# Minibinder design against a Thauera phage protein

The target was a phage protein from Thauera.

Target sequence: MNRRRLRARPTIADMAKAFGCVDAMLDKLSQGWIHEIQGQPVFKNPADETWYDIPAALAGWIDLWQRIATKRSLDIDLKPLAKLAAKLNHGVPLQPAEVAACIEIVTACKRAYRRMDVYEIGSLVRTQLIANEVELHGLTGVEA

Starting binder sequence: ELSKEEYRERVREALERDKEMVEEDLREAAENGDRGALLRVYRRSDGVTNEYLKLEEDPVIREILEKNKKEIEELYKKYA

All structures and binding effects here were computed rather than measured, so they remain predictions, however plausible.

Round 1. R44, on the binder's second helix, formed a hydrogen bond with target N89 and was mutated to aspartate (R44D). Predicted affinity for the target worsened, and the starting design was retained. The model could not place the variant reliably. Losing the long, basic side chain may have mattered, but the cause remained uncertain.

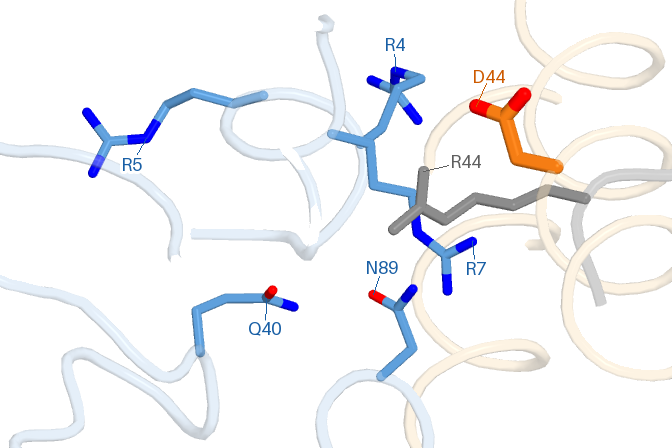
R44D with target R4, R5, R7, Q40 and N89; close-ups show the old side chain in gray, the new one in orange and target residues in blue. In every panel, a dashed line is a polar contact in that particular model; the text goes by what most predictions agree on, which may be fewer bonds.

Round 2. T49H replaced a threonine on the second helix that only grazed target H90. The variant was predicted to bind much better and became the best design so far. H49 both packed against target H90 and hydrogen-bonded to it, while binder R44 now lay near the similarly charged target R3. Histidine's longer reach and polar ring probably turned a marginal contact into a useful one.

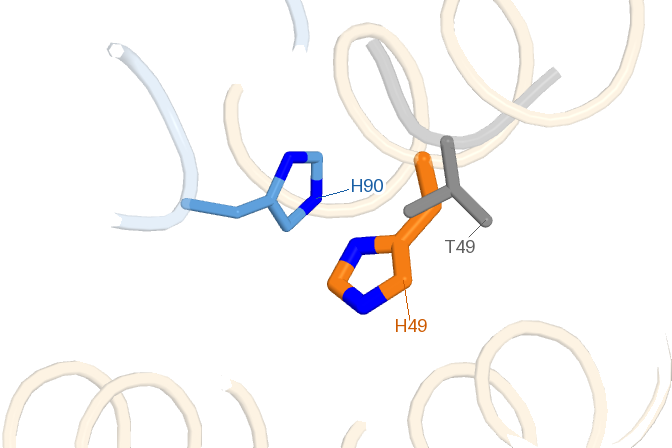
T49H beside target H90.

Round 3. R44N changed the binder arginine that hydrogen-bonded to target N89 and sat near target R3. Following this mutation, the modelled complex was much less stable, and R44 stayed. N44 made no lasting contact with the target. Removing the charge repulsion evidently did not make up for losing arginine, perhaps because asparagine was too short to reach the target.

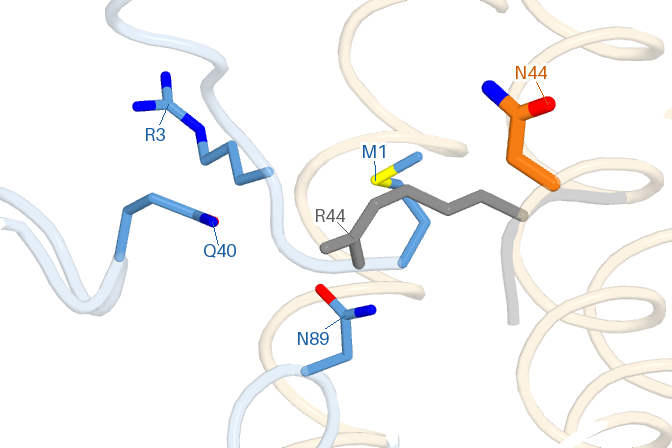
R44N with target M1, R3, Q40 and N89.

Round 4. V48, on the second helix, rested against target N89 and H90. Introducing V48R into the binder raised its predicted affinity, and the mutation was carried forward. R48 kept that packing and added hydrogen bonds to H90 and the backbone of N89, while binder R44 lost its bond to N89 and its proximity to target R3. A longer, polar side chain seemed to suit this polar patch better than valine.

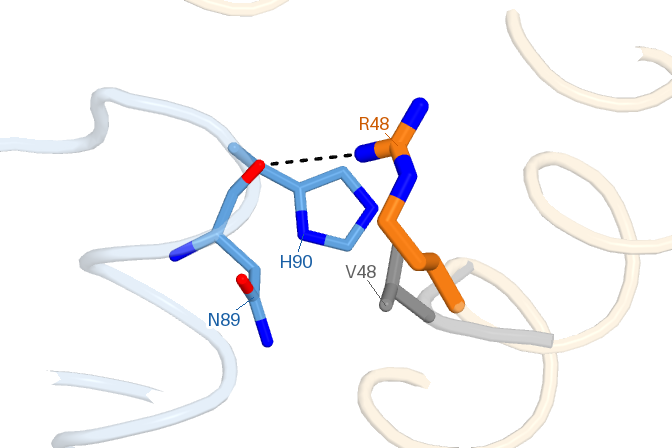
V48R beside target N89 and H90.

Round 5. R48E reversed the charge of the binder arginine that packed against and hydrogen-bonded to target N89 and H90. In this variant, the predicted hold on the target was about the same, so R48 was retained. E48 lay against N89 and bonded to H90 through its own backbone. Binder L15 also gained contact with target V92, and binder D18 a hydrogen bond to H90. These gains may have offset the losses, and positive charge at position 48 appeared dispensable.

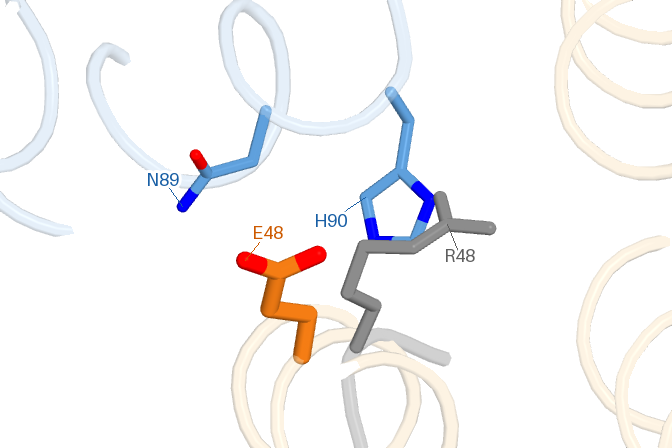
R48E beside target N89 and H90.

Round 6. A14L enlarged an alanine on the binder's first helix that sat against target V92. The result was predicted to be a much looser binder than the best design so far and was dropped. L14 touched target P93 as well as V92. Despite the extra contact, leucine was probably too bulky to let the helix settle against this target loop.

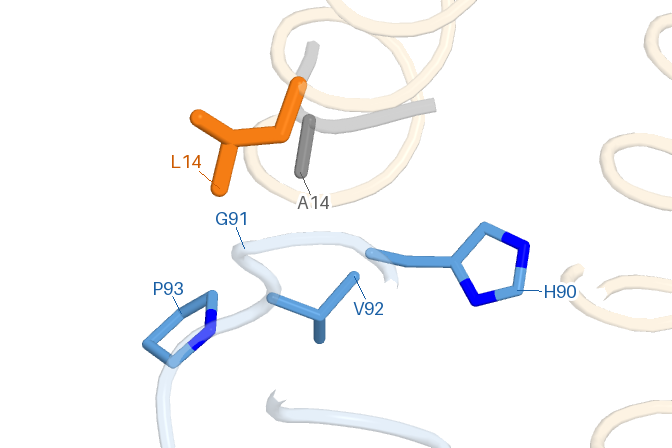
A14L with target H90, G91, V92 and P93.

Round 7. L15K put a lysine on the first helix where leucine had packed against target H90. Predicted affinity was roughly maintained, and L15 stayed. K15 hydrogen-bonded to H90, binder R44 and R48 bonded to target Q40, and R48 also bonded to target N89. Meanwhile, R48 lost its bond to H90, and binder L55 lost contact with target K79. The rearrangement looked like an even trade.

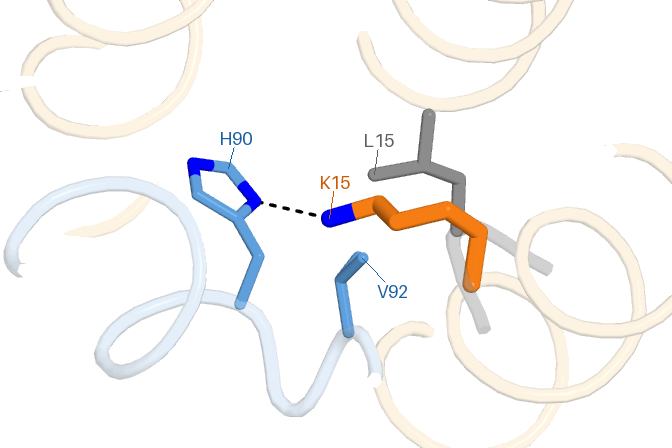
L15K beside target H90 and V92.

Round 8. D18H replaced an aspartate on the first helix that by then only brushed target N89 and H90. The variant was predicted to bind better and became the best design so far. H18 packed against H90, although binder R48 gave up its contacts with H90 and its bond to the N89 backbone. Placing another ring against the target histidine was apparently worth more than those interactions.

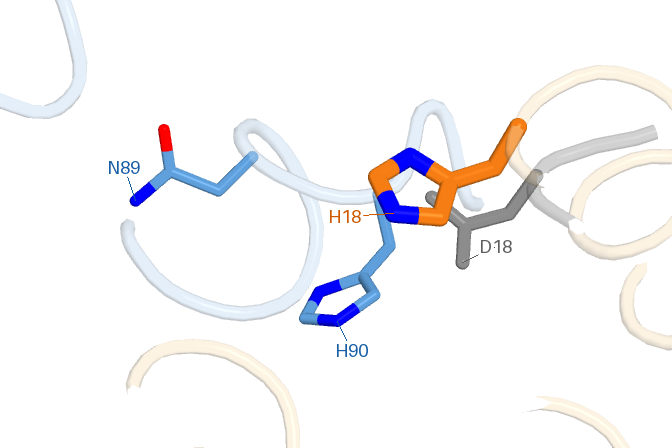
D18H beside target N89 and H90.

Round 9. M21, on the first helix, lay against target G39 and was mutated to tyrosine (M21Y). The modelled complex was about equally stable, and the mutation was not adopted. Y21 touched target Q38 as well as G39. This loop seemed to have room for an aromatic ring but little to offer it.

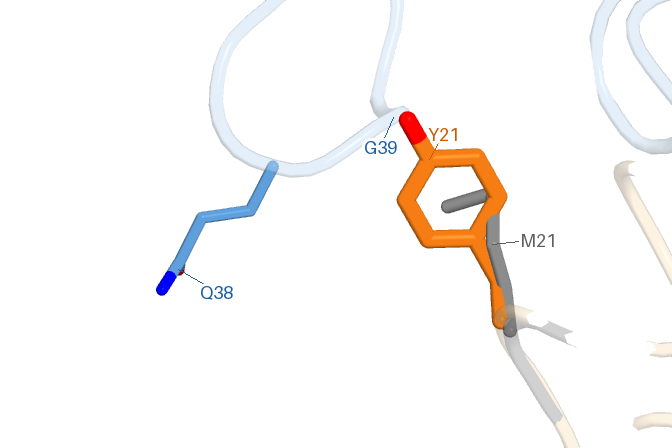
M21Y beside target Q38 and G39.

Round 10. A14N placed a polar side chain at the binder alanine facing target V92. It lowered predicted affinity and was set aside. N14 contacted target G91 and P93 instead of V92. Like leucine, asparagine may have been too large for the space, and it also lost alanine's nonpolar contact with the valine.

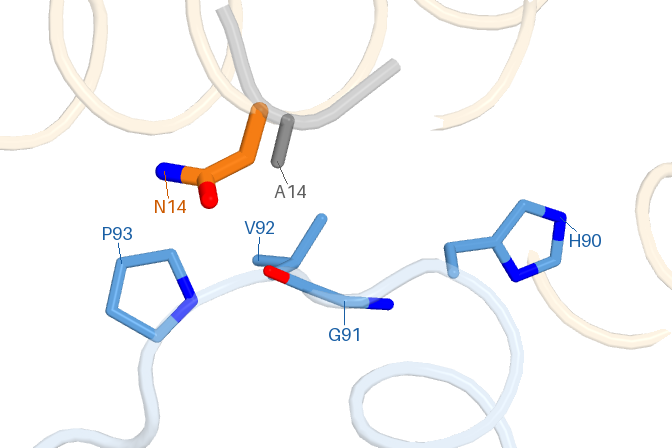
A14N with target H90, G91, V92 and P93.

Round 11. Y7F removed the hydroxyl from a tyrosine on the first helix. Y7 had hydrogen-bonded to target K87 and the backbone of target P93, and packed against P93 and Q95. The variant's predicted hold on the target was much weaker, so Y7 stayed. F7 preserved the packing but made neither hydrogen bond, which pointed to the hydroxyl as an important anchor.

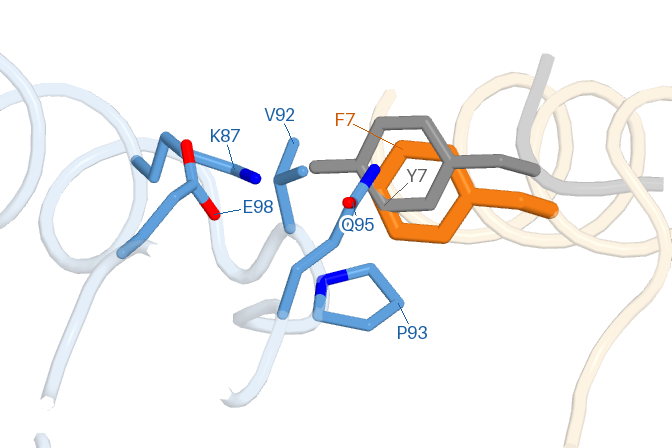
Y7F with target K87, V92, P93, Q95 and E98.

Round 12. A14V put a small branched side chain in place of the binder alanine touching target V92. It gave a much looser binder in the prediction and was rejected. V14 still touched V92, but binder V11 lost contact with that residue, and binder M21 with target G39. New contacts from binder R10 to target P93 and binder R48 to target N89 and H90 did not compensate. Even modest added bulk may have displaced the first helix.

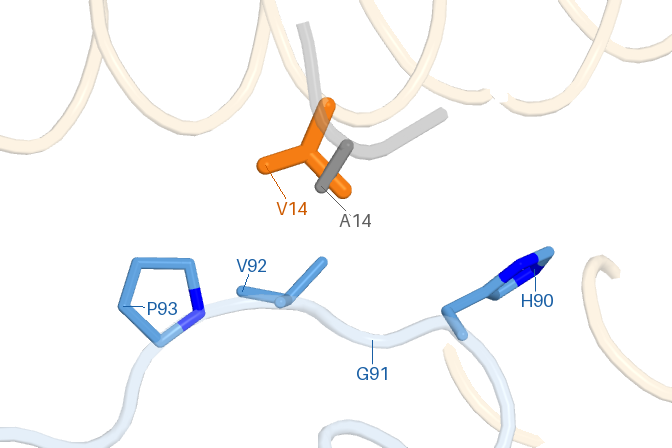
A14V with target H90, G91, V92 and P93.

Round 13. R10V replaced an arginine on the first helix that made only glancing contact with target P93. Predicted affinity worsened sharply, and R10 was retained. V10 did pack against P93, so the contacts did not explain the loss. Valine branches close to the backbone and favors helices less than arginine, which may have contributed.

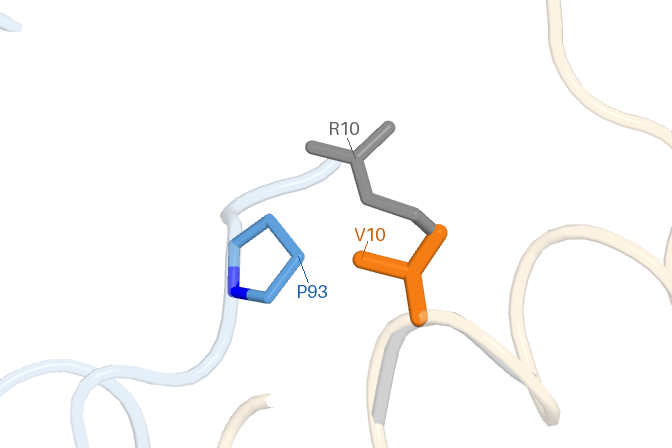
R10V beside target P93.

Round 14. R10I put isoleucine at the same binder position, where arginine skimmed target P93. This variant was predicted to bind much worse and was dropped. I10 packed against P93, while binder H49 stopped packing against target H90. Both replacements for R10 were nonpolar and branched near the backbone, so either their shape or the missing charge could have been responsible.

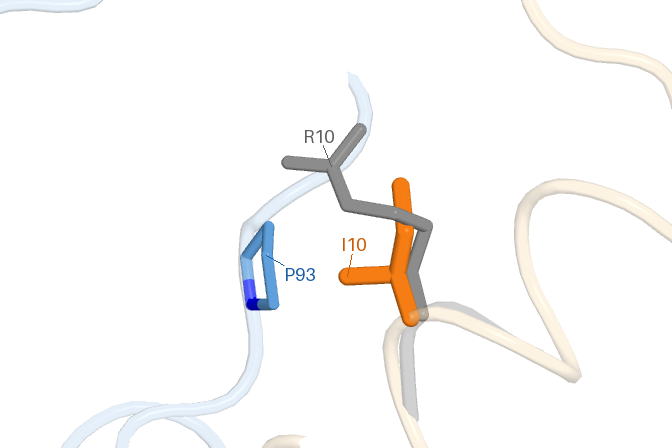
R10I beside target P93.

Round 15. R40, on the second helix, rested against target E143, near the end of that chain. Following R40K, the modelled complex was about as stable as before, and R40 stayed. K40 had no persistent target contact. The packing against E143 therefore seemed to contribute little, at least while the positive charge was preserved.

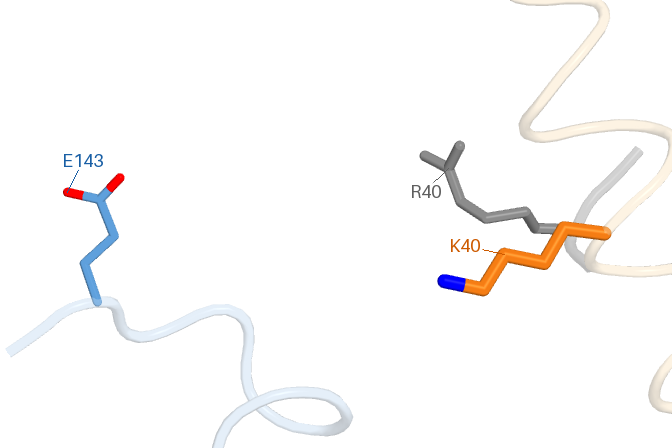
R40K beside target E143.

Round 16. A14W swapped the binder alanine next to target V92 for tryptophan. It greatly lowered predicted affinity and was discarded. No dependable binding arrangement emerged, so its contacts could not be assessed. Crowding was a plausible cause, given the results with smaller replacements.

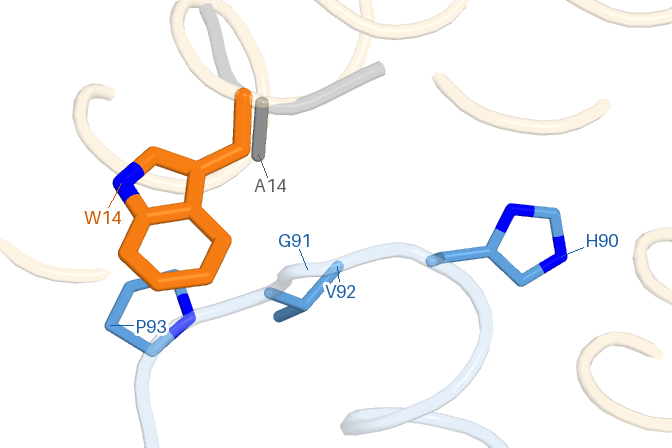
A14W with target H90, G91, V92 and P93.

Round 17. E56R reversed the charge of a binder loop residue, just after the second helix, that formed a salt bridge with target K83. The predicted hold on the target was much weaker, and E56 was kept. R56 found no stable partner, and binder L55 lost contact with target K79 and A82, although binder R10 gained contact with target P93. Breaking the salt bridge and bringing positive charge toward a lysine-rich helix probably loosened this end of the interface.

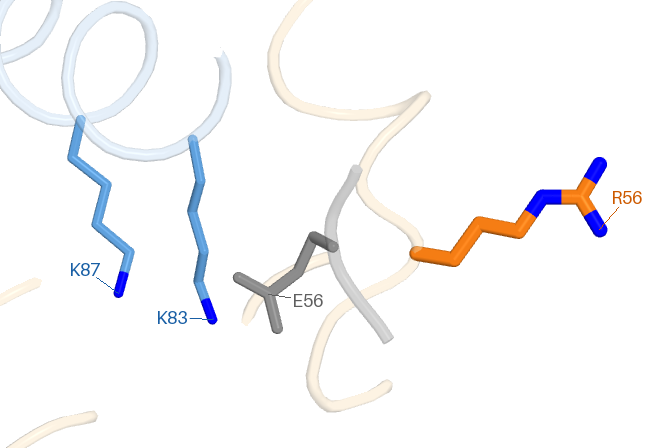
E56R beside target K83 and K87.

Round 18. R44D was made again, now in a design where binder R44 lay near target R3 and no longer bonded to target N89. The variant was predicted to bind much more loosely than the best design so far and was dropped. D44 made no consistent target contact, and binder H49 lost its packing against target H90. Binder R10 gained contact with target P93, and binder R48 a bond to the N89 backbone. The direct contacts of R44 did not explain its value; it may have helped position the second helix.

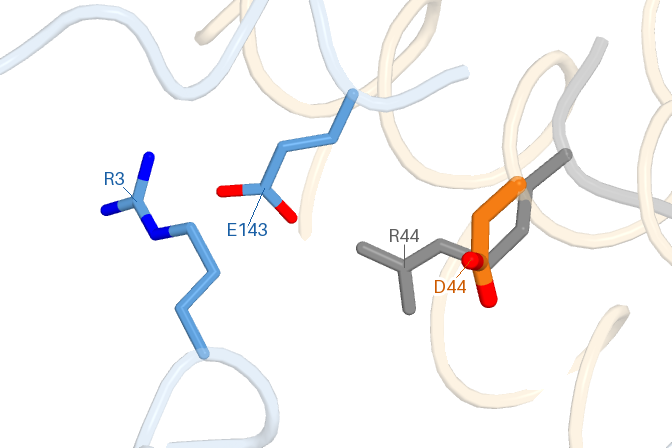
R44D with target R3 and E143.

The best design overall came from round 8 and carried T49H, V48R and D18H. It was predicted to bind far better than the starting design, and its interface was modelled with confidence.

Final binder sequence: ELSKEEYRERVREALERHKEMVEEDLREAAENGDRGALLRVYRRSDGRHNEYLKLEEDPVIREILEKNKKEIEELYKKYA

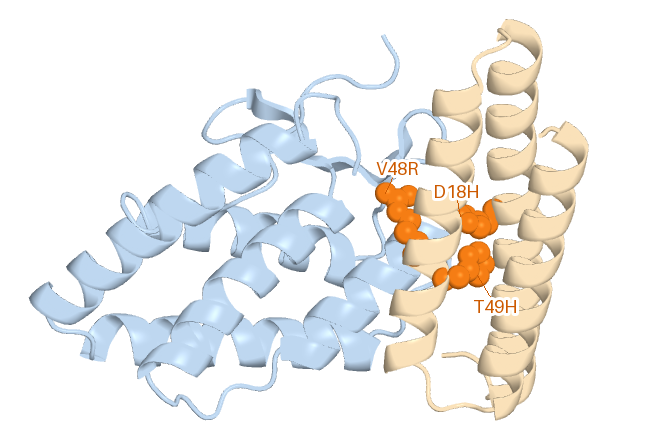
The final complex, with the target in pale blue, the binder in pale orange and side chains that differ from the start as orange spheres.

The predictions favored a binder built around target N89, H90 and the following loop. Histidines at binder positions 49 and 18 packed against H90, with H49 giving the largest gain. Position 48 favored a longer polar side chain over valine, with either charge tolerated. Binder Y7 needed its hydroxyl for target K87 and the P93 backbone, and position 14 favored alanine against target V92. An acidic residue at binder position 56 suited target K83. Binder V11, Y52 and L55 supplied further packing but were never varied, while L15K, M21Y and R40K made little difference.

The predictions argued against anything larger than alanine at binder position 14, phenylalanine at 7, branched nonpolar residues at 10, short polar or acidic residues at 44, and positive charge at 56. Added contact alone was a poor guide, and R10 and R44 were worth keeping despite touching the target so little.